# Recognizing the helical face of an Aha1-like domain

A protein surface that mixes greasy side chains with charged ones poses a double problem. A binder must cover the hydrocarbon closely enough to displace water, while leaving the nearby polar groups with acceptable partners. The target here, an Activator of Hsp90 ATPase homologue 1/2-like C-terminal domain-containing protein from Pseudomonadota, offers such a surface, built largely from helices. All structures and changes in binding described below are computed predictions, unconfirmed by measurement.

Target sequence: MTEATRAGMTITKTLFLKASPERVWRFLTKKDLLATWFMAGGVDVVEGGDWIAVTNSEGKEGEPVCTGTVKEFTPPADGKDGKLVHSFTHKWLEGVDTLCTWTLVRAEGGTILTLVHSGFERVAENPFAMAADHDKGWDEHFVRLRFVVG

Starting sequence of the 63-residue minibinder: SFFGAPPVEEIEIQVKDTAYLIHVYEDGRVRLIIKRDGIPEPRYYKTLEAAKEDIEDVREALQ

Structure prediction before any mutation:
């Protein structure tokens, strides 16, 4: 135990995807492909850019549902794992910036994708409930991600 | 929650070269993903019956 008062509230998900890292990367970074499994109405994810999602439905106009900024942007390549790091917040997180770290490791037969979503311990009210809610939400999205990439 | 309620029913259908993932939500809404030649397309319906009326493969598979 390293912290006495608030243990890190970190979600870790690992998926074995039957797709190349290059294909998986497109589903994490291209707005039209993100829309097939996550959320629509955003922008392409690019180095140094915004990370924006608007809705789980067809790209309706309106205020962004969640926002962030891209912190690391390393497309997968020969001999090089893919990595995408972006912040993540919305009004239910009370404006607290959480961090999504995506790692794409090439394997025979596909990609090992890992999401580490950290920072929920900084939420002032009910940080465990916030982490638990997002934990369930990622599972639902990942059913769709496995379907679209495989 | 932020991501909304999870689906109450999940159905996956394969017809020839086309795959369908159907999520039915508690209020009856449907999210359908059609994947053809590796290319996914999401579609949204107010009911499963509307999805069946729009997509023959879905209607026939779920008769």
């Amino acid at each position: 135990m390293t912290e006495a008062t608030r243990a890190g509230m970190t979600i870790t998900k690992t998926l074995f995807l039957k797709a190349s890292p290059e294909r998986v990367w497109r589903f994490l970074t291209k707005k039209d492909l993100l829309a097939t499994w996550f959320m629509a109405g955003g922008v392409d994810v690019v180095e140094g850019g915004d990370w924006i999602a608007v809705t789980n439905s067809e790209g309706k106009e309106g205020e962004p549902v969640c926002t962030g900024t891209v912190k690391e942007f390393t497309p997968p390549a020969d001999g090089k794992d893919g990595k995408l790091v972006h912040s993540f917040t919305h009004k239910w997180l009370e404006g607290v910036d959480t961090l999504c770290t995506w790692t794409l490791v090439r394997a025979e037969g596909g990609t090992i994708l890992t999401l580490v979503h950290s920072g929920f311990e900084r939420v002032a009210e009910n940080p465990f409930a916030m982490a638990a809610d997002h934990d369930k939400g990622w599972d639902e999205h990942f059913v769709r991600l496995r379907f679209v990439v495989g | 929650s932020f991501f909304g309620a999870p689906p109450v029913e999940e159905i996956e259908i394969q017809v020839k070269d086309t795959a369908y993932l159907i999520h039915v939500y508690e209020d009856g809404r449907v999210r359908l993903i059609i994947k053809r030649d590796g290319i996914p397309e999401p579609r949204y319906y107010k009911t499963l019956e509307a999805a069946k009326e729009d997509i023959e493969d879905v209607r026939e598979a779920l008769q």

The starting binder lays its strands across the target's Arg144, Phe147 and Val148, while its N-terminal loop reaches an aromatic region that includes the target's Trp92 and Trp138. Each candidate makes one change to the incumbent, the best design up to that point.

## The strands over Phe147

Against the target, the Ile33→Tyr variant is predicted to perform far worse than the starting design. In the binder's third strand, Ile33 rests on the target's Arg144, Phe147 and Val148. With tyrosine there, no reliable bound arrangement emerges. A long, rigid phenol probably cannot fit where the compact aliphatic group sits, and isoleucine stays.

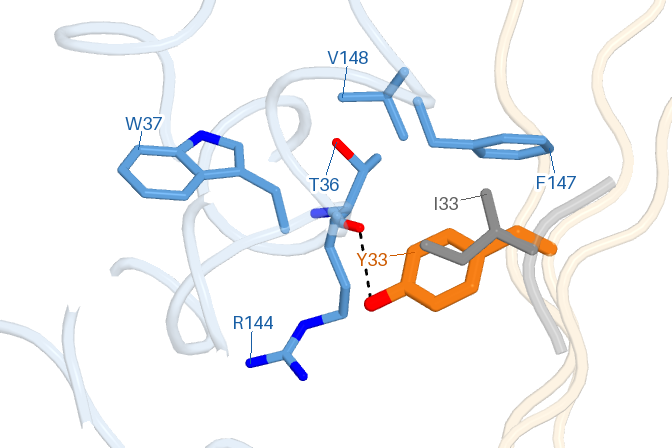
Ile33→Tyr near the target's Arg144, Phe147 and Val148, with the old side chain gray, the new one orange and target residues blue. These views use one predicted model apiece and draw its polar contacts as dashes; a bond that most other predictions lack is treated as absent in the text.

Relative to the incumbent, Glu12→Asp is predicted to make a far poorer binder. Glu12, in the binder's first strand, lies against the target's Phe147, whereas the aspartate variant cannot be placed with confidence. The charge is the same, so length is the likely issue: glutamate's extra methylene can touch an aromatic ring while holding the carboxylate farther out. Glutamate is kept.

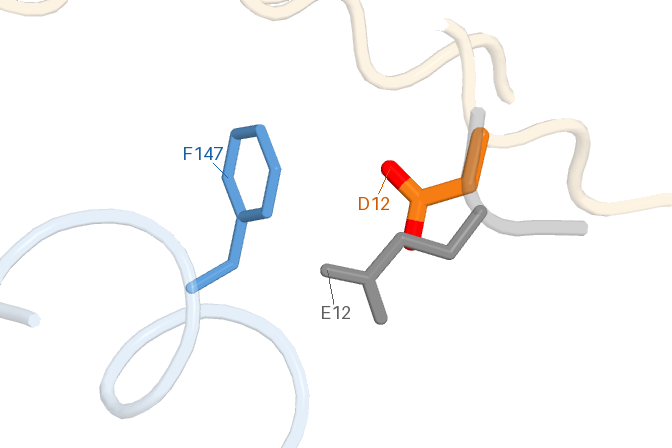
Glu12→Asp beside the target's Phe147.

## Around Arg144 and the Asn56 loop

When Arg31→Trp is modelled, the complex is stabilized. Arg31, in the binder's third strand, donates a hydrogen bond to the backbone of the target's Ala35, but it also presses against the target's Arg144, bringing positive charges together. Tryptophan gives up that bond and contacts the target's Trp37, Ser57 and Arg144. Elsewhere, the binder's His23 gains contact with the target's Val143, and its Tyr44 leaves the target's Glu58. The benefit plausibly combines relief of repulsion with the broad packing surface of an indole. This candidate becomes the incumbent.

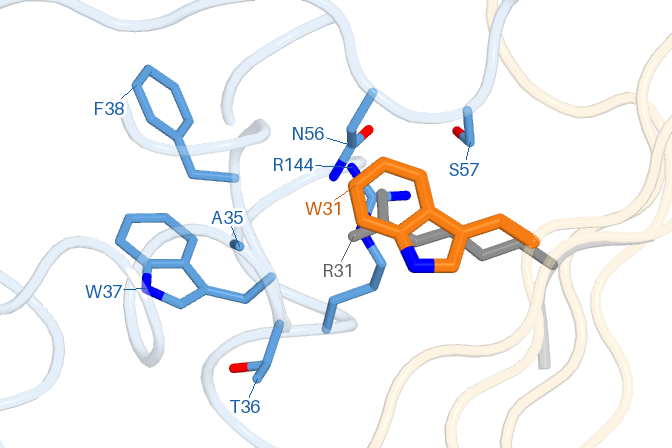
Arg31→Trp among the target's Ala35, Trp37, Ser57 and Arg144.

Against the target, the Tyr44→Ser variant is expected to perform on par with the incumbent. From the binder's fourth strand, Tyr44 hydrogen-bonds to the target's Asn56 and leans on both Asn56 and Ser57; serine makes no lasting contact. The binder also loses the His23 contact with the target's Val143 and a hydrogen bond from Tyr25 to the target's Glu140, but its Trp31 and Pro42 now reach the target's Thr36. These gains may offset the losses. With no clear advantage to serine, tyrosine remains.

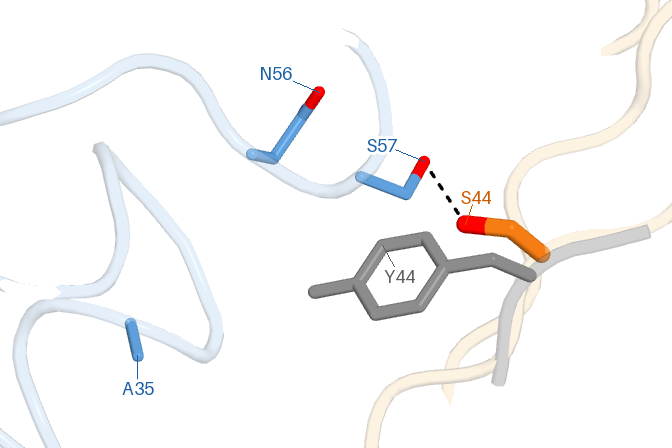
Tyr44→Ser near the target's Asn56 and Ser57.

Relative to the incumbent, Arg29→Tyr is computed to weaken binding greatly. Arg29, in the binder's third strand, lies against the target's Glu58, and the tyrosine variant has no dependable docked position. A flexible, positive side chain presumably suits this acidic loop better than a neutral ring does. The change is dropped.

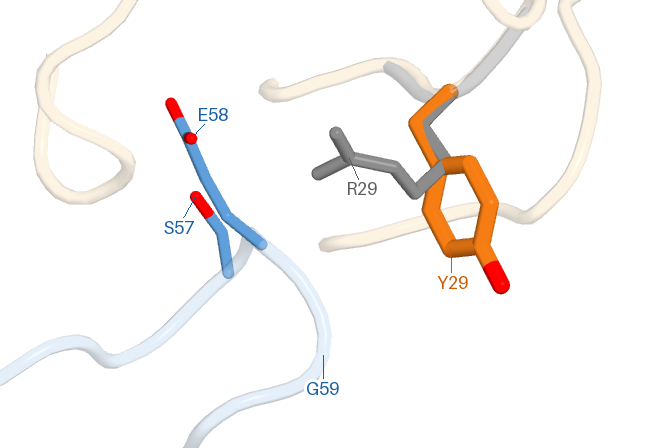
Arg29→Tyr, with the variant laid onto the earlier design's pose, near the target's Ser57, Glu58 and Gly59.

When Trp31→Phe is modelled, the complex is destabilized. The smaller ring on the binder's third strand still meets the target's Arg144 but no longer reaches Trp37 or Ser57. The binder's His23 also parts from the target's Val143, and its Tyr25 loses the bond to the target's Glu140. Since both rings are uncharged, the comparison suggests that tryptophan contributes through its reach as well as by replacing a positive charge. Tryptophan is retained.

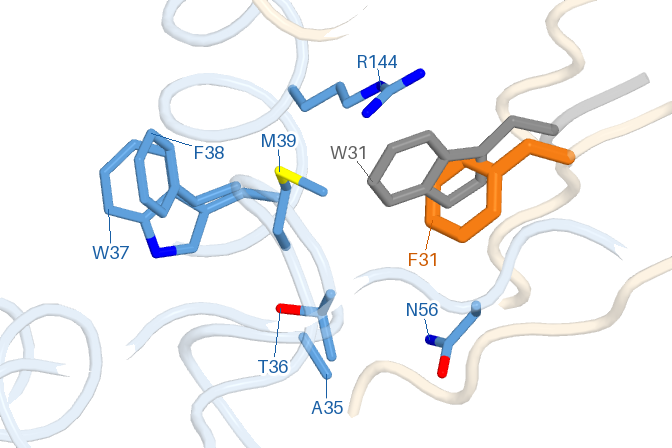
Trp31→Phe near the target's Trp37, Phe38 and Arg144.

## The patch around Val148

Against the target, the Pro40→Thr variant is predicted to perform worse than the incumbent. Pro40, in the binder's fourth strand, nestles against the target's Phe27, Thr36 and Val148. Threonine keeps Thr36 and Val148 but loses Phe27. Proline's nonpolar ring is a good partner for an aromatic face and also restrains the backbone, and either property could account for the difference. Proline stays.

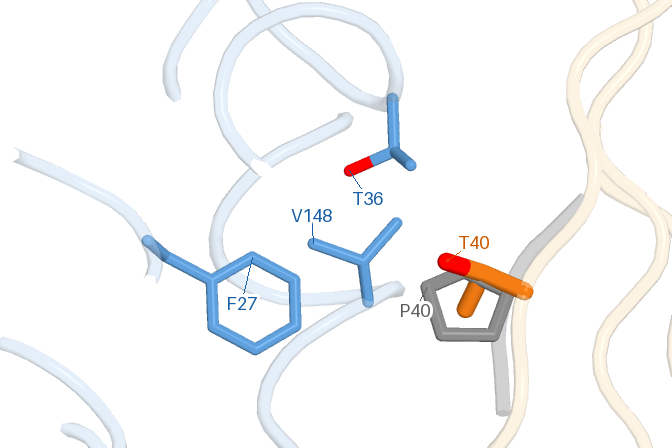
Pro40→Thr against the target's Phe27, Thr36 and Val148.

Relative to the incumbent, Ile33→Val is predicted to make a better binder. Isoleucine at this third-strand position touches the target's Arg144, Phe147 and Val148, whereas valine touches only Phe147. Contacts alone therefore do not explain the gain. One reading, consistent with the tyrosine result, is that space is tight: valine sheds a carbon while keeping the β-branching that favors a strand. Val33 joins Trp31 in the incumbent.

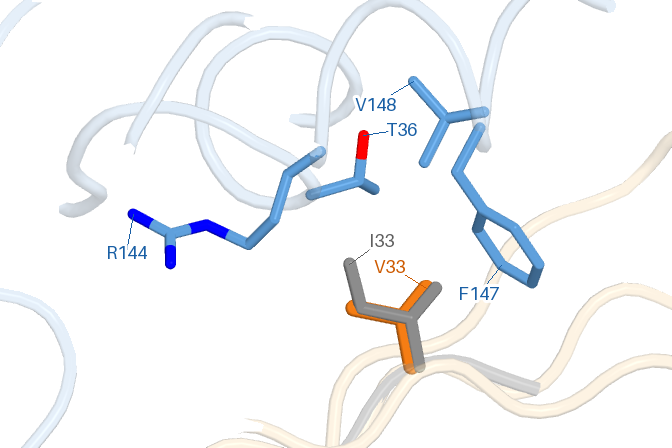
Ile33→Val beside the target's Arg144, Phe147 and Val148.

## The rim around the target's C-terminal end

When Lys16→Gly is modelled, the complex is strongly destabilized. Neither residue in this binder loop holds a steady contact with the target. Farther away, the binder's Leu21 loses the target's Val143, and its Tyr44 gains a hydrogen bond to the backbone of the target's Ala35. These shifts do not readily account for so large an effect, though glycine may loosen the loop and disturb the strands it joins. Lysine is kept.

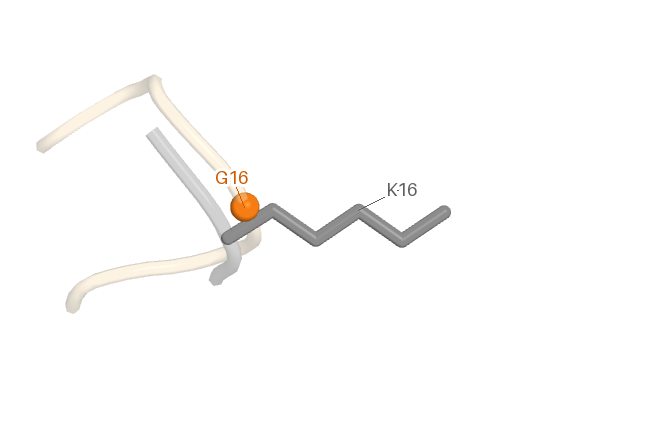
Lys16→Gly, with no target residue close enough to be drawn.

Against the target, the Lys35→Asp variant is predicted to perform far worse than the incumbent. The binder's Lys35, in the third strand, lies along the target's Phe147 and Val148 and hydrogen-bonds to the backbones of Phe147 and Gly150. The aspartate variant yields no trustworthy complex. Exposed backbone oxygens at the end of a helix welcome a positive donor, so a short, negative acceptor is probably mismatched in both reach and charge. The change is discarded.

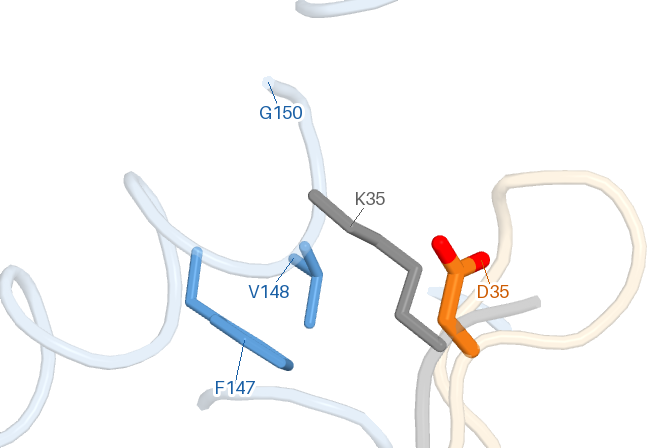
Lys35→Asp, with the variant laid onto the earlier design's pose, near the target's Phe147, Val148 and Gly150.

Relative to the incumbent, Pro40→Arg is expected to make a far poorer binder. Proline's fit from the fourth strand against the target's Phe27, Thr36 and Val148 gives way to a complex whose geometry is uncertain. Taken with the threonine result, this suggests a site for a compact, nonpolar ring, where a small polar residue costs something and a long, charged one costs much more. Proline again remains.

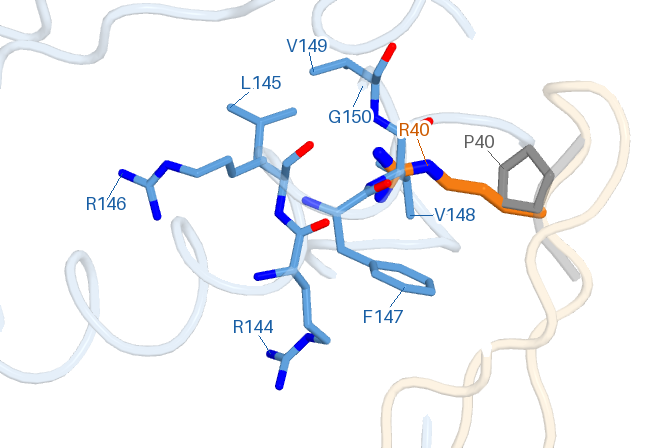
Pro40→Arg, with the variant laid onto the earlier design's pose, near the target's residues Arg144 through Gly150.

## Along the helix from Val143 to Phe147

When Tyr20→Ile is modelled, the complex is markedly destabilized. Both residues, in the binder's second strand, only graze the target's Phe147. As with the glycine candidate, the binder's Leu21 loses the target's Val143, while its Tyr44 bonds to the backbone of the target's Ala35. Direct contacts offer little explanation; the tyrosine may instead support the binder's own sheet. It is left in place.

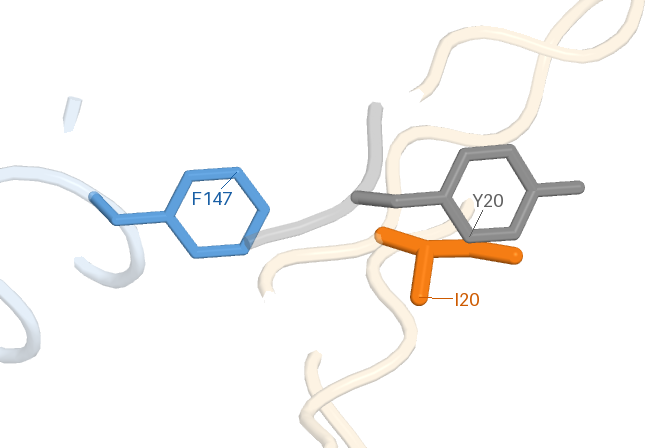
Tyr20→Ile near the target's Phe147.

Against the target, the Val33→Ala variant is computed to perform far worse than the incumbent. Alanine still touches the target's Phe147 from the third strand, but other contacts lapse: the binder's Phe2, His23 and Trp31 lose the target's Val65, Val143 and Trp37, respectively. Position 33 thus appears to have a narrow size optimum. Tyrosine seems much too large and isoleucine somewhat so, while alanine may be too small, or too weak a strand former, to hold the surroundings in place. Valine is retained.

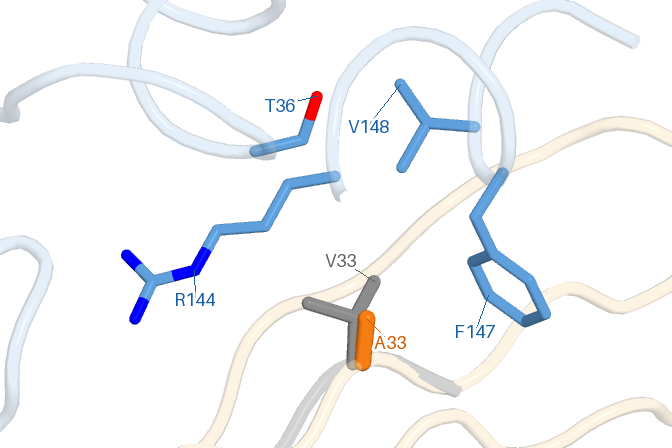
Val33→Ala beside the target's Arg144, Phe147 and Val148.

Relative to the incumbent, Glu10→Gln is predicted to improve binding. Either side chain, in the binder's first strand, merely brushes the target's Val143, and the only contact change is that the binder's Phe2 loses the target's Met39. That does not explain the gain. A neutral amide might be easier to place near a hydrophobic residue, or might reduce repulsion from the target's acidic groups. Gln10 is carried forward with Trp31 and Val33.

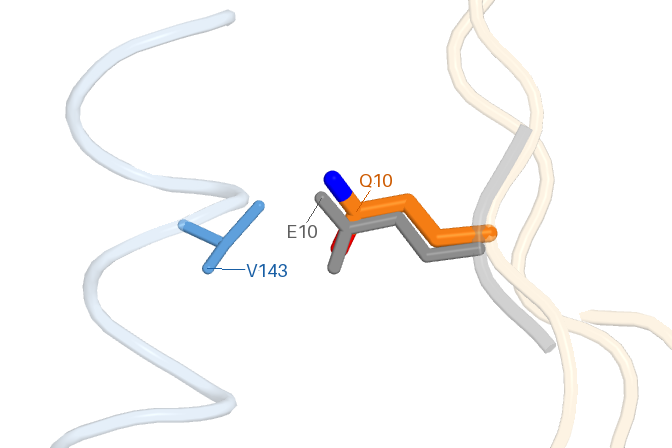
Glu10→Gln near the target's Val143.

## The binder's helix and N-terminal loop

When Ala50→Glu is modelled, the stability of the complex is essentially unaffected. The position lies in the binder's helix, and neither residue has a persistent contact with the target. Both amino acids suit helices, and the new charge can presumably remain in water. The incumbent keeps alanine.

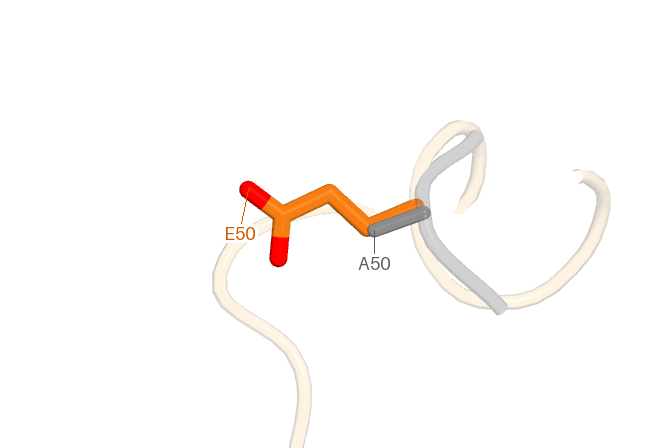
Ala50→Glu, with no target residue near enough to be drawn.

Against the target, the Phe2→Met variant is predicted to perform about as well as the incumbent. In the binder's N-terminal loop, Phe2 contacts the target's His90, Trp92 and His134, while methionine settles on the target's Phe38, Met39 and Phe88 instead. The region seems able to accommodate a sizeable hydrophobic group in more than one way. Phenylalanine stays.

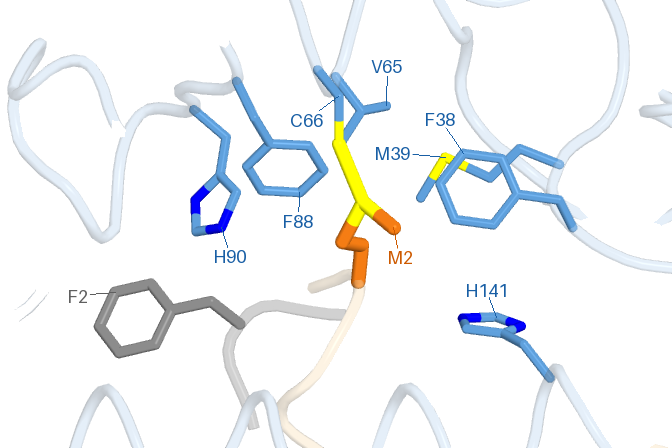
Phe2→Met, with the old binder laid onto the new pose, among the target's Phe38, Met39, Phe88 and His90.

## What the site asks of a binder

The best design overall carries Glu10→Gln/Arg31→Trp/Ile33→Val. It is predicted to bind far better than the starting design, and its interface is modelled with confidence.

Final sequence: SFFGAPPVEQIEIQVKDTAYLIHVYEDGRVWLVIKRDGIPEPRYYKTLEAAKEDIEDVREALQ

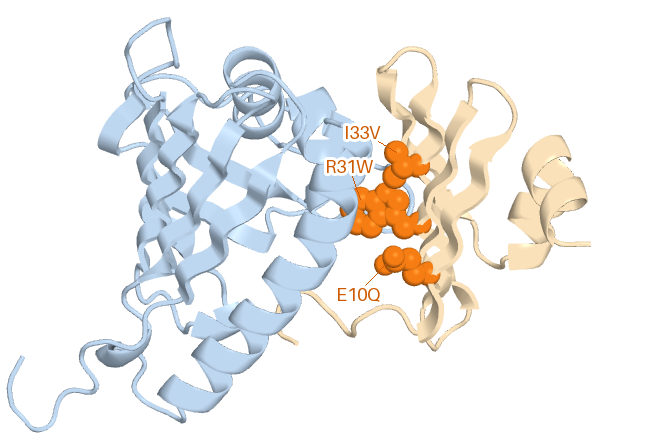
The whole final complex, with the target pale blue, the binder pale orange and the side chains that differ from the start shown as orange spheres.

The predictions favor close, well-sized packing on the target's helical face. At binder position 31 they prefer tryptophan, which spans the target's Trp37, Phe38 and Arg144 in the final model, over either arginine or phenylalanine. The target's Phe147 is best met by valine at position 33, with glutamate preferred to aspartate at 12. Proline at 40 covers the target's Phe27, Thr36 and Val148, and lysine at 35 supplies a long, positive donor to the target's terminal backbone. At the edges, arginine at 29 and neutral glutamine at 10 are favored.

The binder's Ala19, Leu21, His23 and Tyr25 complete the modelled cover of the target's helix from Glu140 to Phe147, and its Phe3 reaches the target's Trp138, although none of these positions is varied. There is some latitude at binder positions 2, 44 and 50, where methionine, serine and glutamate are respectively tolerated.

The predictions argue against a positive charge facing the target's Arg144, a short acid at binder position 35, polar replacements for Pro40, and either a bulky ring or a mere methyl at 33. They also favor keeping the binder's Lys16 and Tyr20, whose replacement is costly even though they make little or no contact with the target.